# A nanobody against a DUF1653 protein, change by change

The starting design is a 120-residue nanobody modelled against the strands and loops of a DUF1653 domain-containing protein from unclassified Acidobacteriota. Every structure and every verdict on binding here comes from computation, not experiment.

Target: MAVKKILLGQVWRKDNTNDTYLVTKVYNEVFSTFAMLRKTQGEEVLRVKVEKQGDLSFLRGFTYTQDEQQSF

Starting binder: QVQLVESGGGLVQAGGSLRLSCAASGFTGRIVIMGWYRQAPGKQRELVAAIFSSGVTFYADFVEGRFTISRGNAKNTVYLQMNSLSVEDTAVYYCATLARDRGSRTISYWGQGTQVTVSS

Predicted complex (target, then binder):
């Protein structure tokens, strides 16, 4: 699932698992943008390239969790 | 029924302090993260601070040491102590939790928000 922009504080789930990750940093390199993901239960940290799909962005192998969540 | 109730917002002069509180109830699963997000008019919602169930904390860069997130003695309460407030901190502040429910699904829950207004 894609979002307008990968942002600090977003929660993404690793595909085919129940493991979720918090975006803790987003940074640019010359030709690429990366997100640092910290596992919500544990100490794992991943560096994942931000992919583009038209005007939207996504993390390959992950699904954004907050578009379909209950709010207030 | 899951409920998140924020309190502690209001009007404060620049340089002042506020303490936000959030009480979470009605969870049948386990809370993994509690945190605070904010949204100013015309802007995207952004993370302010988060505390993991392990006790590890994370702060957005703009916090610059001015805010402290903490958990209450009851593990379903979270606080945000905000010091040295400036006009740029004016926003609606939302309490949020990430919880694992009985089906092993991880769900984000949001409060209705509490307004913080900083006047110069």
């Amino acid at each position: 699932m894609a979002v307008k922009k990968i942002l600090l504080g977003q929660v993404w789930r690793k595909d085919n698992t129940n493991d979720t990750y918090l975006v803790t940093k987003v940074y640019n390199e010359v030709f690429s943008t990366f997100a640092m993901l910290r596992k919500t239960q544990g100490e794992e940290v991943l560096r994942v390239k931000v992919e583009k799909q038209g005007d939207l962005s996504f993390l390959r192998g992950f699904t954004y969790t907050q578009d379909e969540q209950q709010s207030f | 029924q899951v409920q998140l109730v924020e309190s502690g917002g209001g009007l404060v002069q620049a340089g002042g302090s506020l303490r936000l509180s959030c009480a979470a109830s009605g969870f049948t699963g386990r809370i993994v993260i509690m945190g605070w997000y904010r949204q100013a008019p015309g802007k995207q919602r952004e993370l302010v601070a988060a505390i993991f169930s392990s006790g590890v904390t994370f702060y957005a860069d703009f916090v610059e040491g001015r805010f402290t997130i903490s958990r209450g003695n009851a593990k379903n309460t979270v606080y945000l102590q905000m010091n040295s407030l400036s006009v740029e901190d004016t926003a609606v502040y939302y309490c949020a939790t990430l919880a694992r429910d009985r089906g092993s699904r991880t769900i984000s829950y949001w409060g209705q928000g509490t307004q913080v207004t900083v006047s110069s």

Numbering runs sequentially along each chain, not by an antibody scheme. The binder's CDR1 rests V32 and I33 on target T40. In CDR2, F52 covers target L22, R38 and T40, while F58 meets target L8 and T24. In CDR3, L98 lies on target V11 and T40, T106 touches target T20, and R100 hydrogen-bonds to the target's Q41 and N18 backbone. Framework residues Y37 and L47 meet target G9.

## Trial 1: S54D/S104G

Would S54D/S104G make the binder better?

Result: Probably, yes, and it becomes the running best. Binder S54 has no stable partner, whereas D54 forms a salt bridge with target R38, despite the like charge of target E43 nearby. Position 104 only grazes target N18 either way, so the bridge is a plausible explanation, though neither change is tested alone.

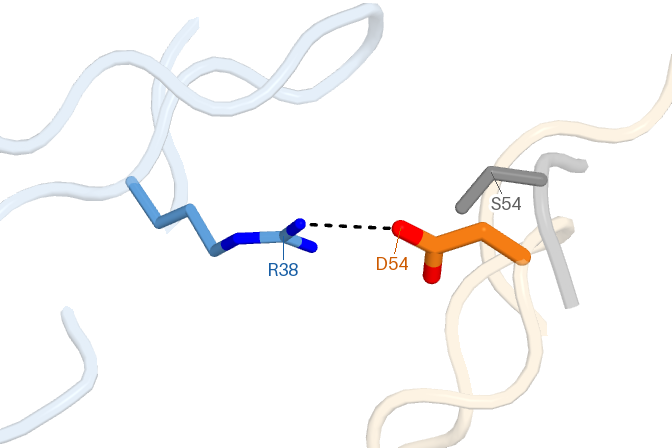
S54D beside target R38, with the old side chain gray, the new one orange and target residues blue. In every panel, a dashed line is a polar contact in that particular model; only those that persist from model to model count as bonds in the text.

## Trial 2: T106S/S108N

What does T106S/S108N do to binding strength?

Result: Predicted strength decreases. Binder S106 still touches target T20 but loses threonine's hydrogen bond, while N108 settles against target Q66. Threonine's methyl group may help aim its hydroxyl.

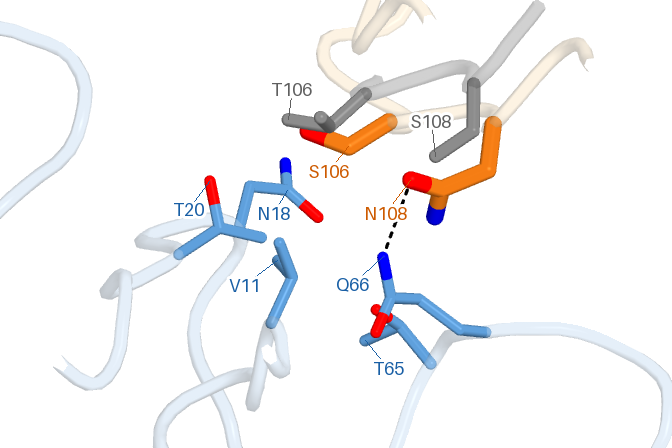
S108N and T106S with target V11, N18, T20, T65 and Q66.

## Trial 3: L98H/T106S

How does L98H/T106S fare against the running best?

Result: It is predicted to fare worse. Binder H98 keeps leucine's contact with target V11, loses target T40 and hydrogen-bonds to target T20, which S106 now hardly reaches. Moving that bond apparently does not repay the lost packing.

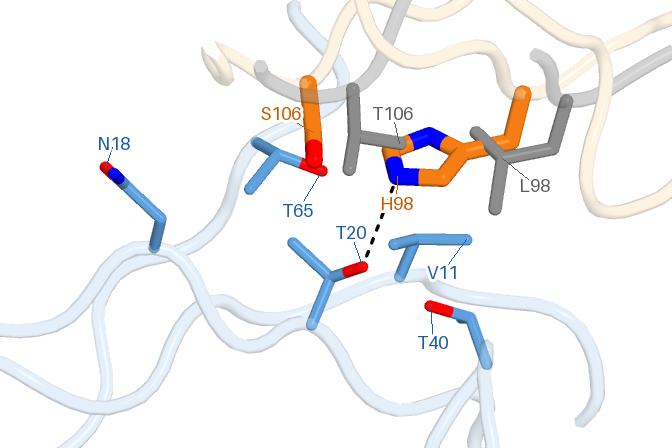
L98H and T106S with target V11, N18, T20, T40 and T65.

## Trial 4: F58W/T106N

Is F58W/T106N bad news for binding?

Result: Yes, very bad news in the prediction. Beforehand, binder F58 lies on target T24 and R38, and T106 bonds to target T20. The variant cannot be placed reliably, so there are no new contacts to explain the drop.

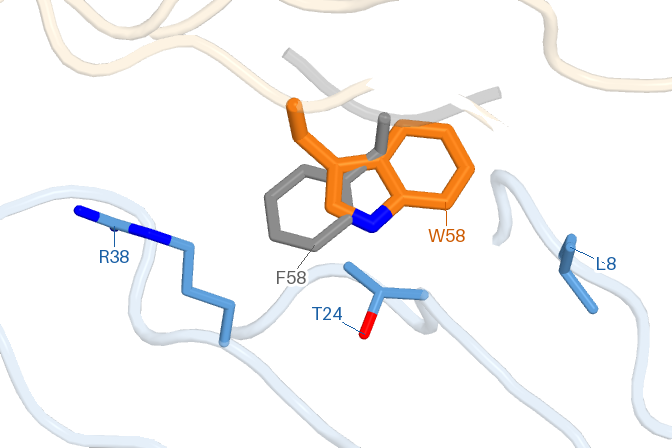
F58W with target L8, T24 and R38.

## Trial 5: R30S/F52G

Where should R30S/F52G rank against the running best?

Result: Far below it, as computed. The binder loses R30's hydrogen bond to target Q41, and glycine cannot replace the F52 ring on target L22 and R38. The binder shifts, and its D54 salt bridge breaks.

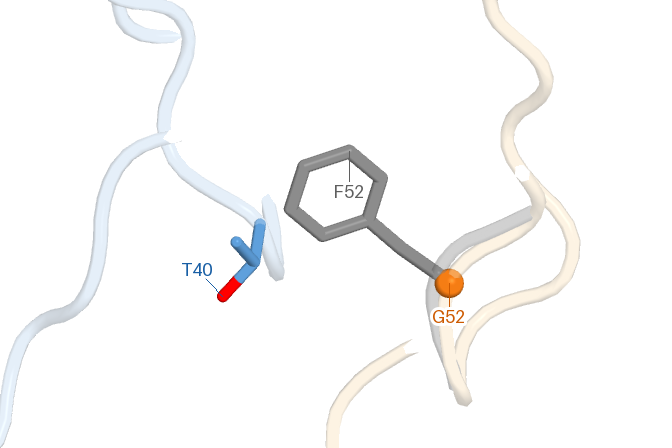
F52G near target T40, with the old binder laid onto the new pose.

## Trial 6: T97V/G104S

What happens to binding with T97V/G104S?

Result: It is predicted to go up. Binder V97 brushes target F72, where threonine has no lasting contact, and the restored S104 sits more fully on target N18 than glycine does. Either could help. The running best is now the start plus S54D/T97V.

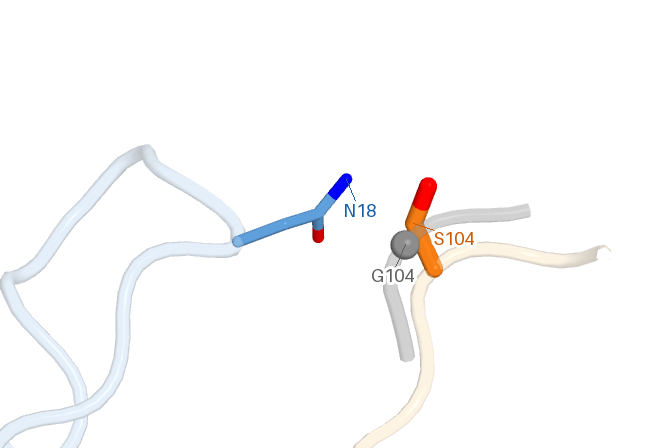
G104S beside target N18.

## Trial 7: D54S/S108H

Would D54S/S108H improve the binder?

Result: Probably not; it looks far worse in the model. Binder S54 cannot form the salt bridge to target R38. H108 gains contacts with target V11, T65 and Q66 but gives up serine's hydrogen bond to the target's F72 backbone. The new contacts seem a poor exchange.

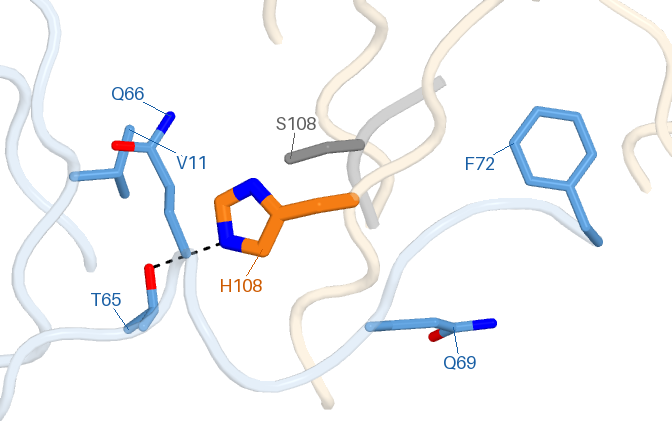
S108H with target V11, T65, Q66, Q69 and F72.

## Trial 8: D54E/V97I

How does D54E/V97I affect binding strength?

Result: Computed strength falls sharply. Binder E54 still pairs with target R38, so charge alone does not explain this. I97 loses valine's light touch on target F72, F58 leaves target R38, and T106 loses its bond to target T20. Either larger side chain may disturb the fit.

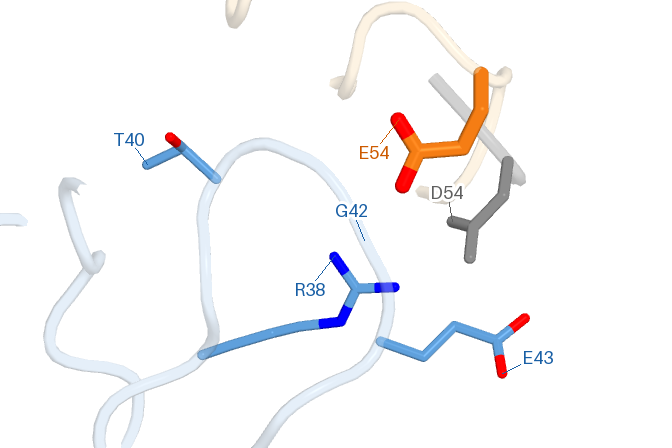
D54E with target R38, T40, G42 and E43.

## Trial 9: D54N/V97L

How does D54N/V97L compare with the running best?

Result: It fares far worse in the prediction. Binder N54 has aspartate's shape without its charge, and trades the bridge to target R38 for a faint touch on target G42. L97 loses target F72, and the binder's T106 hydrogen bond disappears again.

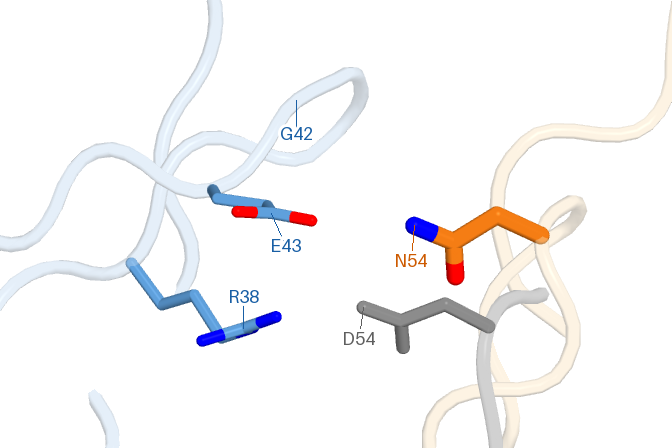
D54N with target R38, G42 and E43.

## Trial 10: R30P/V56D

Does R30P/V56D spell trouble for binding?

Result: Yes, predicted binding is weaker. Binder V56 simply leans on target R38, whereas D56 forms a salt bridge with it. But the binder moves and D54 loses its own bridge, so the pairing is merely relocated. P30 also drops arginine's faint contact with target Q41.

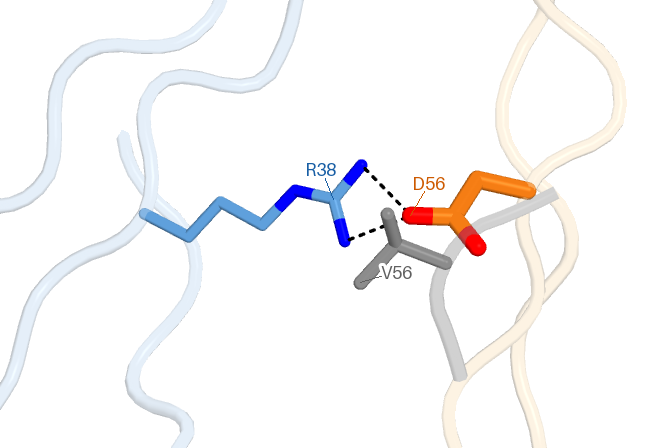
V56D beside target R38.

## Trial 11: F58V/T106N

How should F58V/T106N be ranked?

Result: Far above the running best in predicted binding, and both changes are carried forward. Binder V58 keeps target T24 but releases target R38, while N106 preserves the hydrogen bond to target T20. Binder F52 now reaches target T24, and Y37 bonds to the backbone of the target's last residue, F72.

Trial 4 pairs the same N106 with tryptophan, which suggests that a compact residue at 58 lets the binder seat better, although the two backgrounds also differ at 97 and 104.

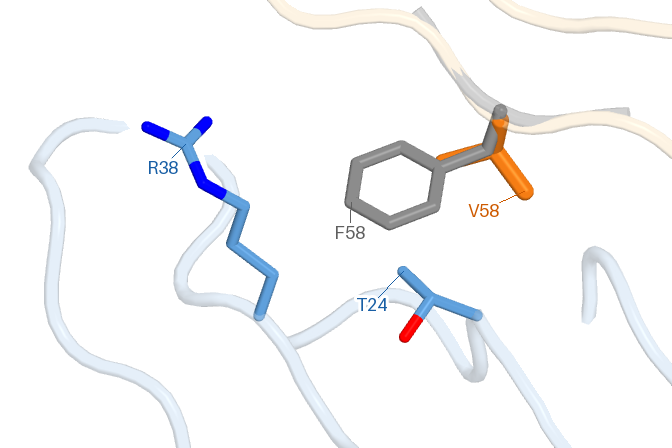
F58V with target T24 and R38.

## Trial 12: V56D/V58Y

What becomes of binding with V56D/V58Y?

Result: It is expected to drop steeply. Binder D56 turns valine's packing on target R38 into a salt bridge, and Y58 adds a hydrogen bond to the same arginine, while F52 slips off target T24. Crowding around the arginine may outweigh these attractive-looking bonds.

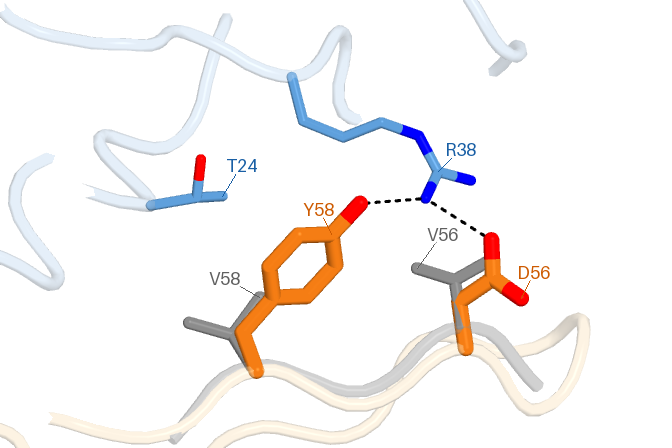
V58Y and V56D with target T24 and R38.

## Trial 13: G35R/D54N

Would G35R/D54N give a better binder?

Result: Probably not; it is modelled as far worse. Binder G35 just grazes target F72, whereas R35 pairs with target E68. The binder shifts, its I33 and Y37 lose target F72, and neutral N54 forfeits the bridge to target R38. Either loss could matter.

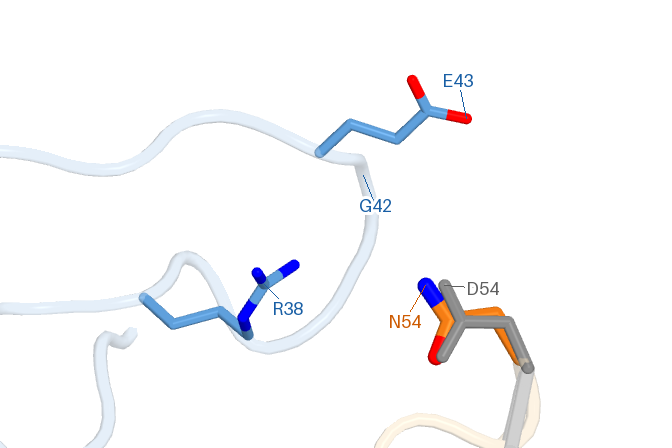
D54N with target R38, G42 and E43.

## Trial 14: I33V/V58D

What is the impact of I33V/V58D on binding strength?

Result: Predicted strength decreases greatly. No trustworthy arrangement emerges, so any reason is conjecture. The changes shorten binder I33, which spans target L22, T40 and F72, and put a charge where V58 rests on target T24.

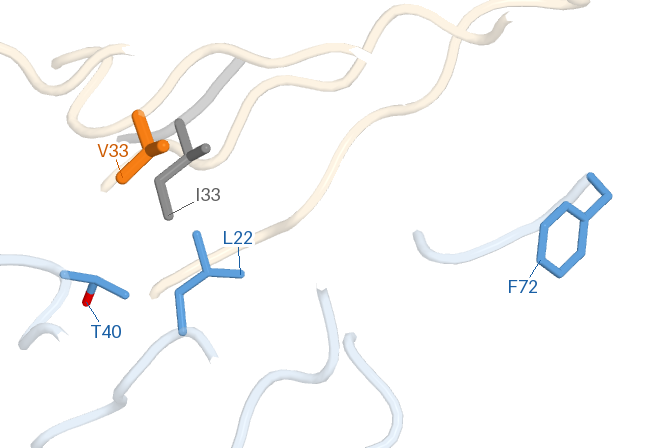
I33V with target L22, T40 and F72.

## Trial 15: F52L/S108V

How does F52L/S108V fare beside the running best?

Result: About equally, as computed, so it is not carried forward. Binder L52 keeps target L22 and exchanges the target's T24 and R38 for T40. V108 replaces serine's hydrogen bond with packing against target Q66 and F72. Together, these moderate hydrophobic side chains appear tolerated.

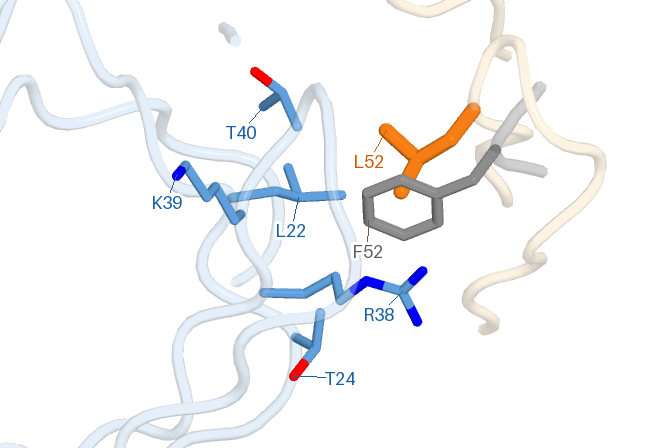
F52L with target L22, T24, R38, K39 and T40.

## Trial 16: V32Q/F52N

Is V32Q/F52N bad news for the binder?

Result: Yes, predicted binding is far weaker. Binder Q32 hydrogen-bonds to target T40 and Q41, where valine only packs, but N52 abandons target L22 and T24. The binder moves, and its I33 and Y37 release target F72. With trials 5 and 15, this suggests that position 52 needs hydrophobic bulk.

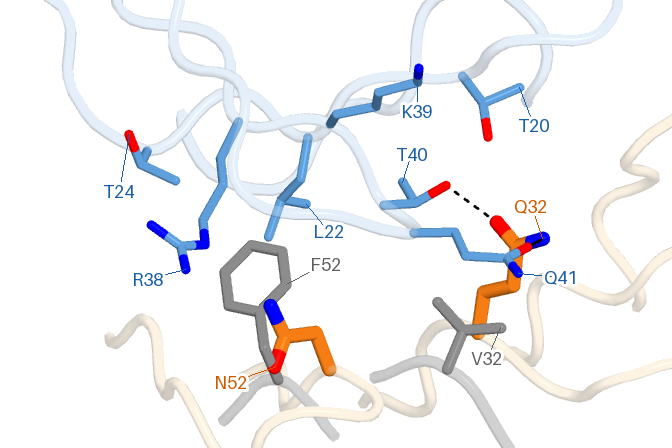
V32Q and F52N with target residues including L22, T24, R38, T40 and Q41.

## Trial 17: G35V/L98M

Where does G35V/L98M rank?

Result: Far below the running best, by prediction. Binder V35 finds no steady partner, and M98 lies on target V11, T20 and T40 instead of F72. In the shifted pose, binder I33 and Y37 also lose target F72. As in trial 13, a side chain at 35 may take space that the target's ring needs.

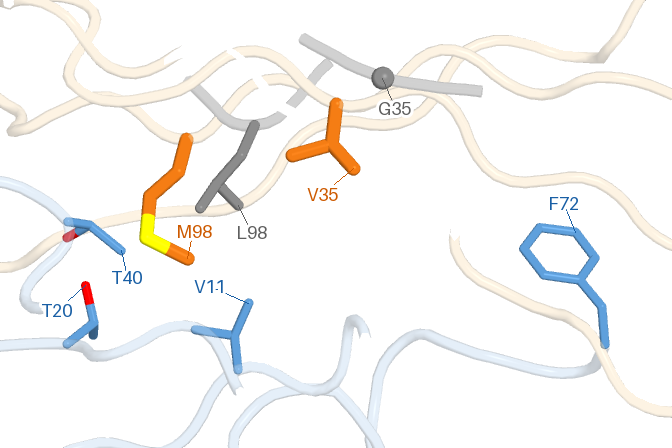
L98M and G35V with target V11, T20, T40 and F72.

## Trial 18: N106S/S108Y

Which way does binding go with N106S/S108Y?

Result: It is predicted to fall a long way. Binder S106 retains the hydrogen bond to target T20, but Y108 meets target V11 instead of bonding to the target's F72 backbone. The binder shifts, and its I33 and Y37 again lose target F72, perhaps because tyrosine is too bulky here.

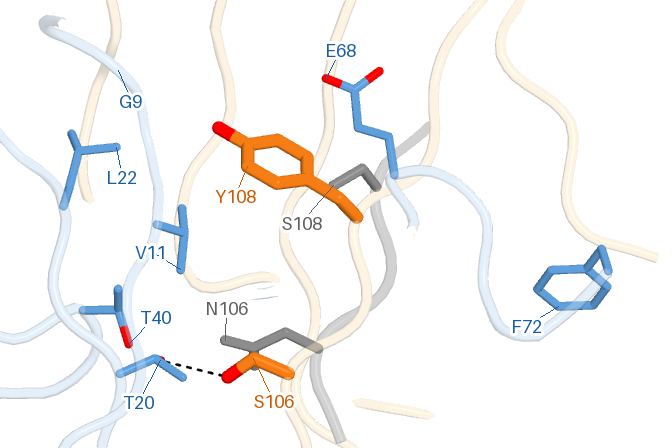
S108Y and N106S with target residues including V11, T20 and F72.

## The overall best: S54D/F58V/T97V/T106N

The design from trial 11 ranks highest, with a confidently modelled interface and predicted binding far better than the start's.

Final binder: QVQLVESGGGLVQAGGSLRLSCAASGFTGRIVIMGWYRQAPGKQRELVAAIFSDGVTVYADFVEGRFTISRGNAKNTVYLQMNSLSVEDTAVYYCAVLARDRGSRNISYWGQGTQVTVSS

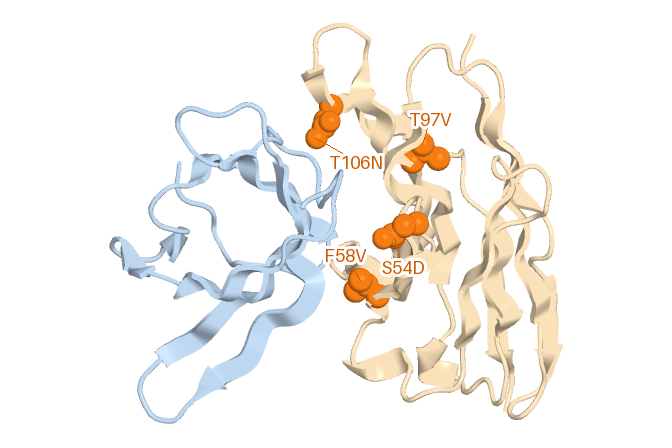
The whole final complex, target pale blue and binder pale orange, with side chains that differ from the start as orange spheres.

## What does this target want from a binder?

Because the changes come in pairs, preferences at single positions are inferences. Opposite target R38, the predictions favor aspartate at binder position 54. Over target L22 and T24, they favor a substantial hydrophobic residue at 52, phenylalanine or possibly leucine, and compact valine at 58. In CDR3, they favor hydrogen bonds from N106 to target T20, while the unchanged R100 holds target N18 and Q41.

They also favor a cradle for the target's terminal F72: binder I33, Y37, A96 and L98 pack around it, Y37 and S108 bond to its backbone, and G35 appears to leave it room. Valine is the preferred residue nearby at binder position 97.

On the binder, the predictions argue against neutralizing or lengthening D54, adding an acid at 56, putting glycine or asparagine at 52, placing a large ring or an acid at 58, and crowding 35 or 108. A new hydrogen bond or salt bridge seems worth little if it unseats the packing around it.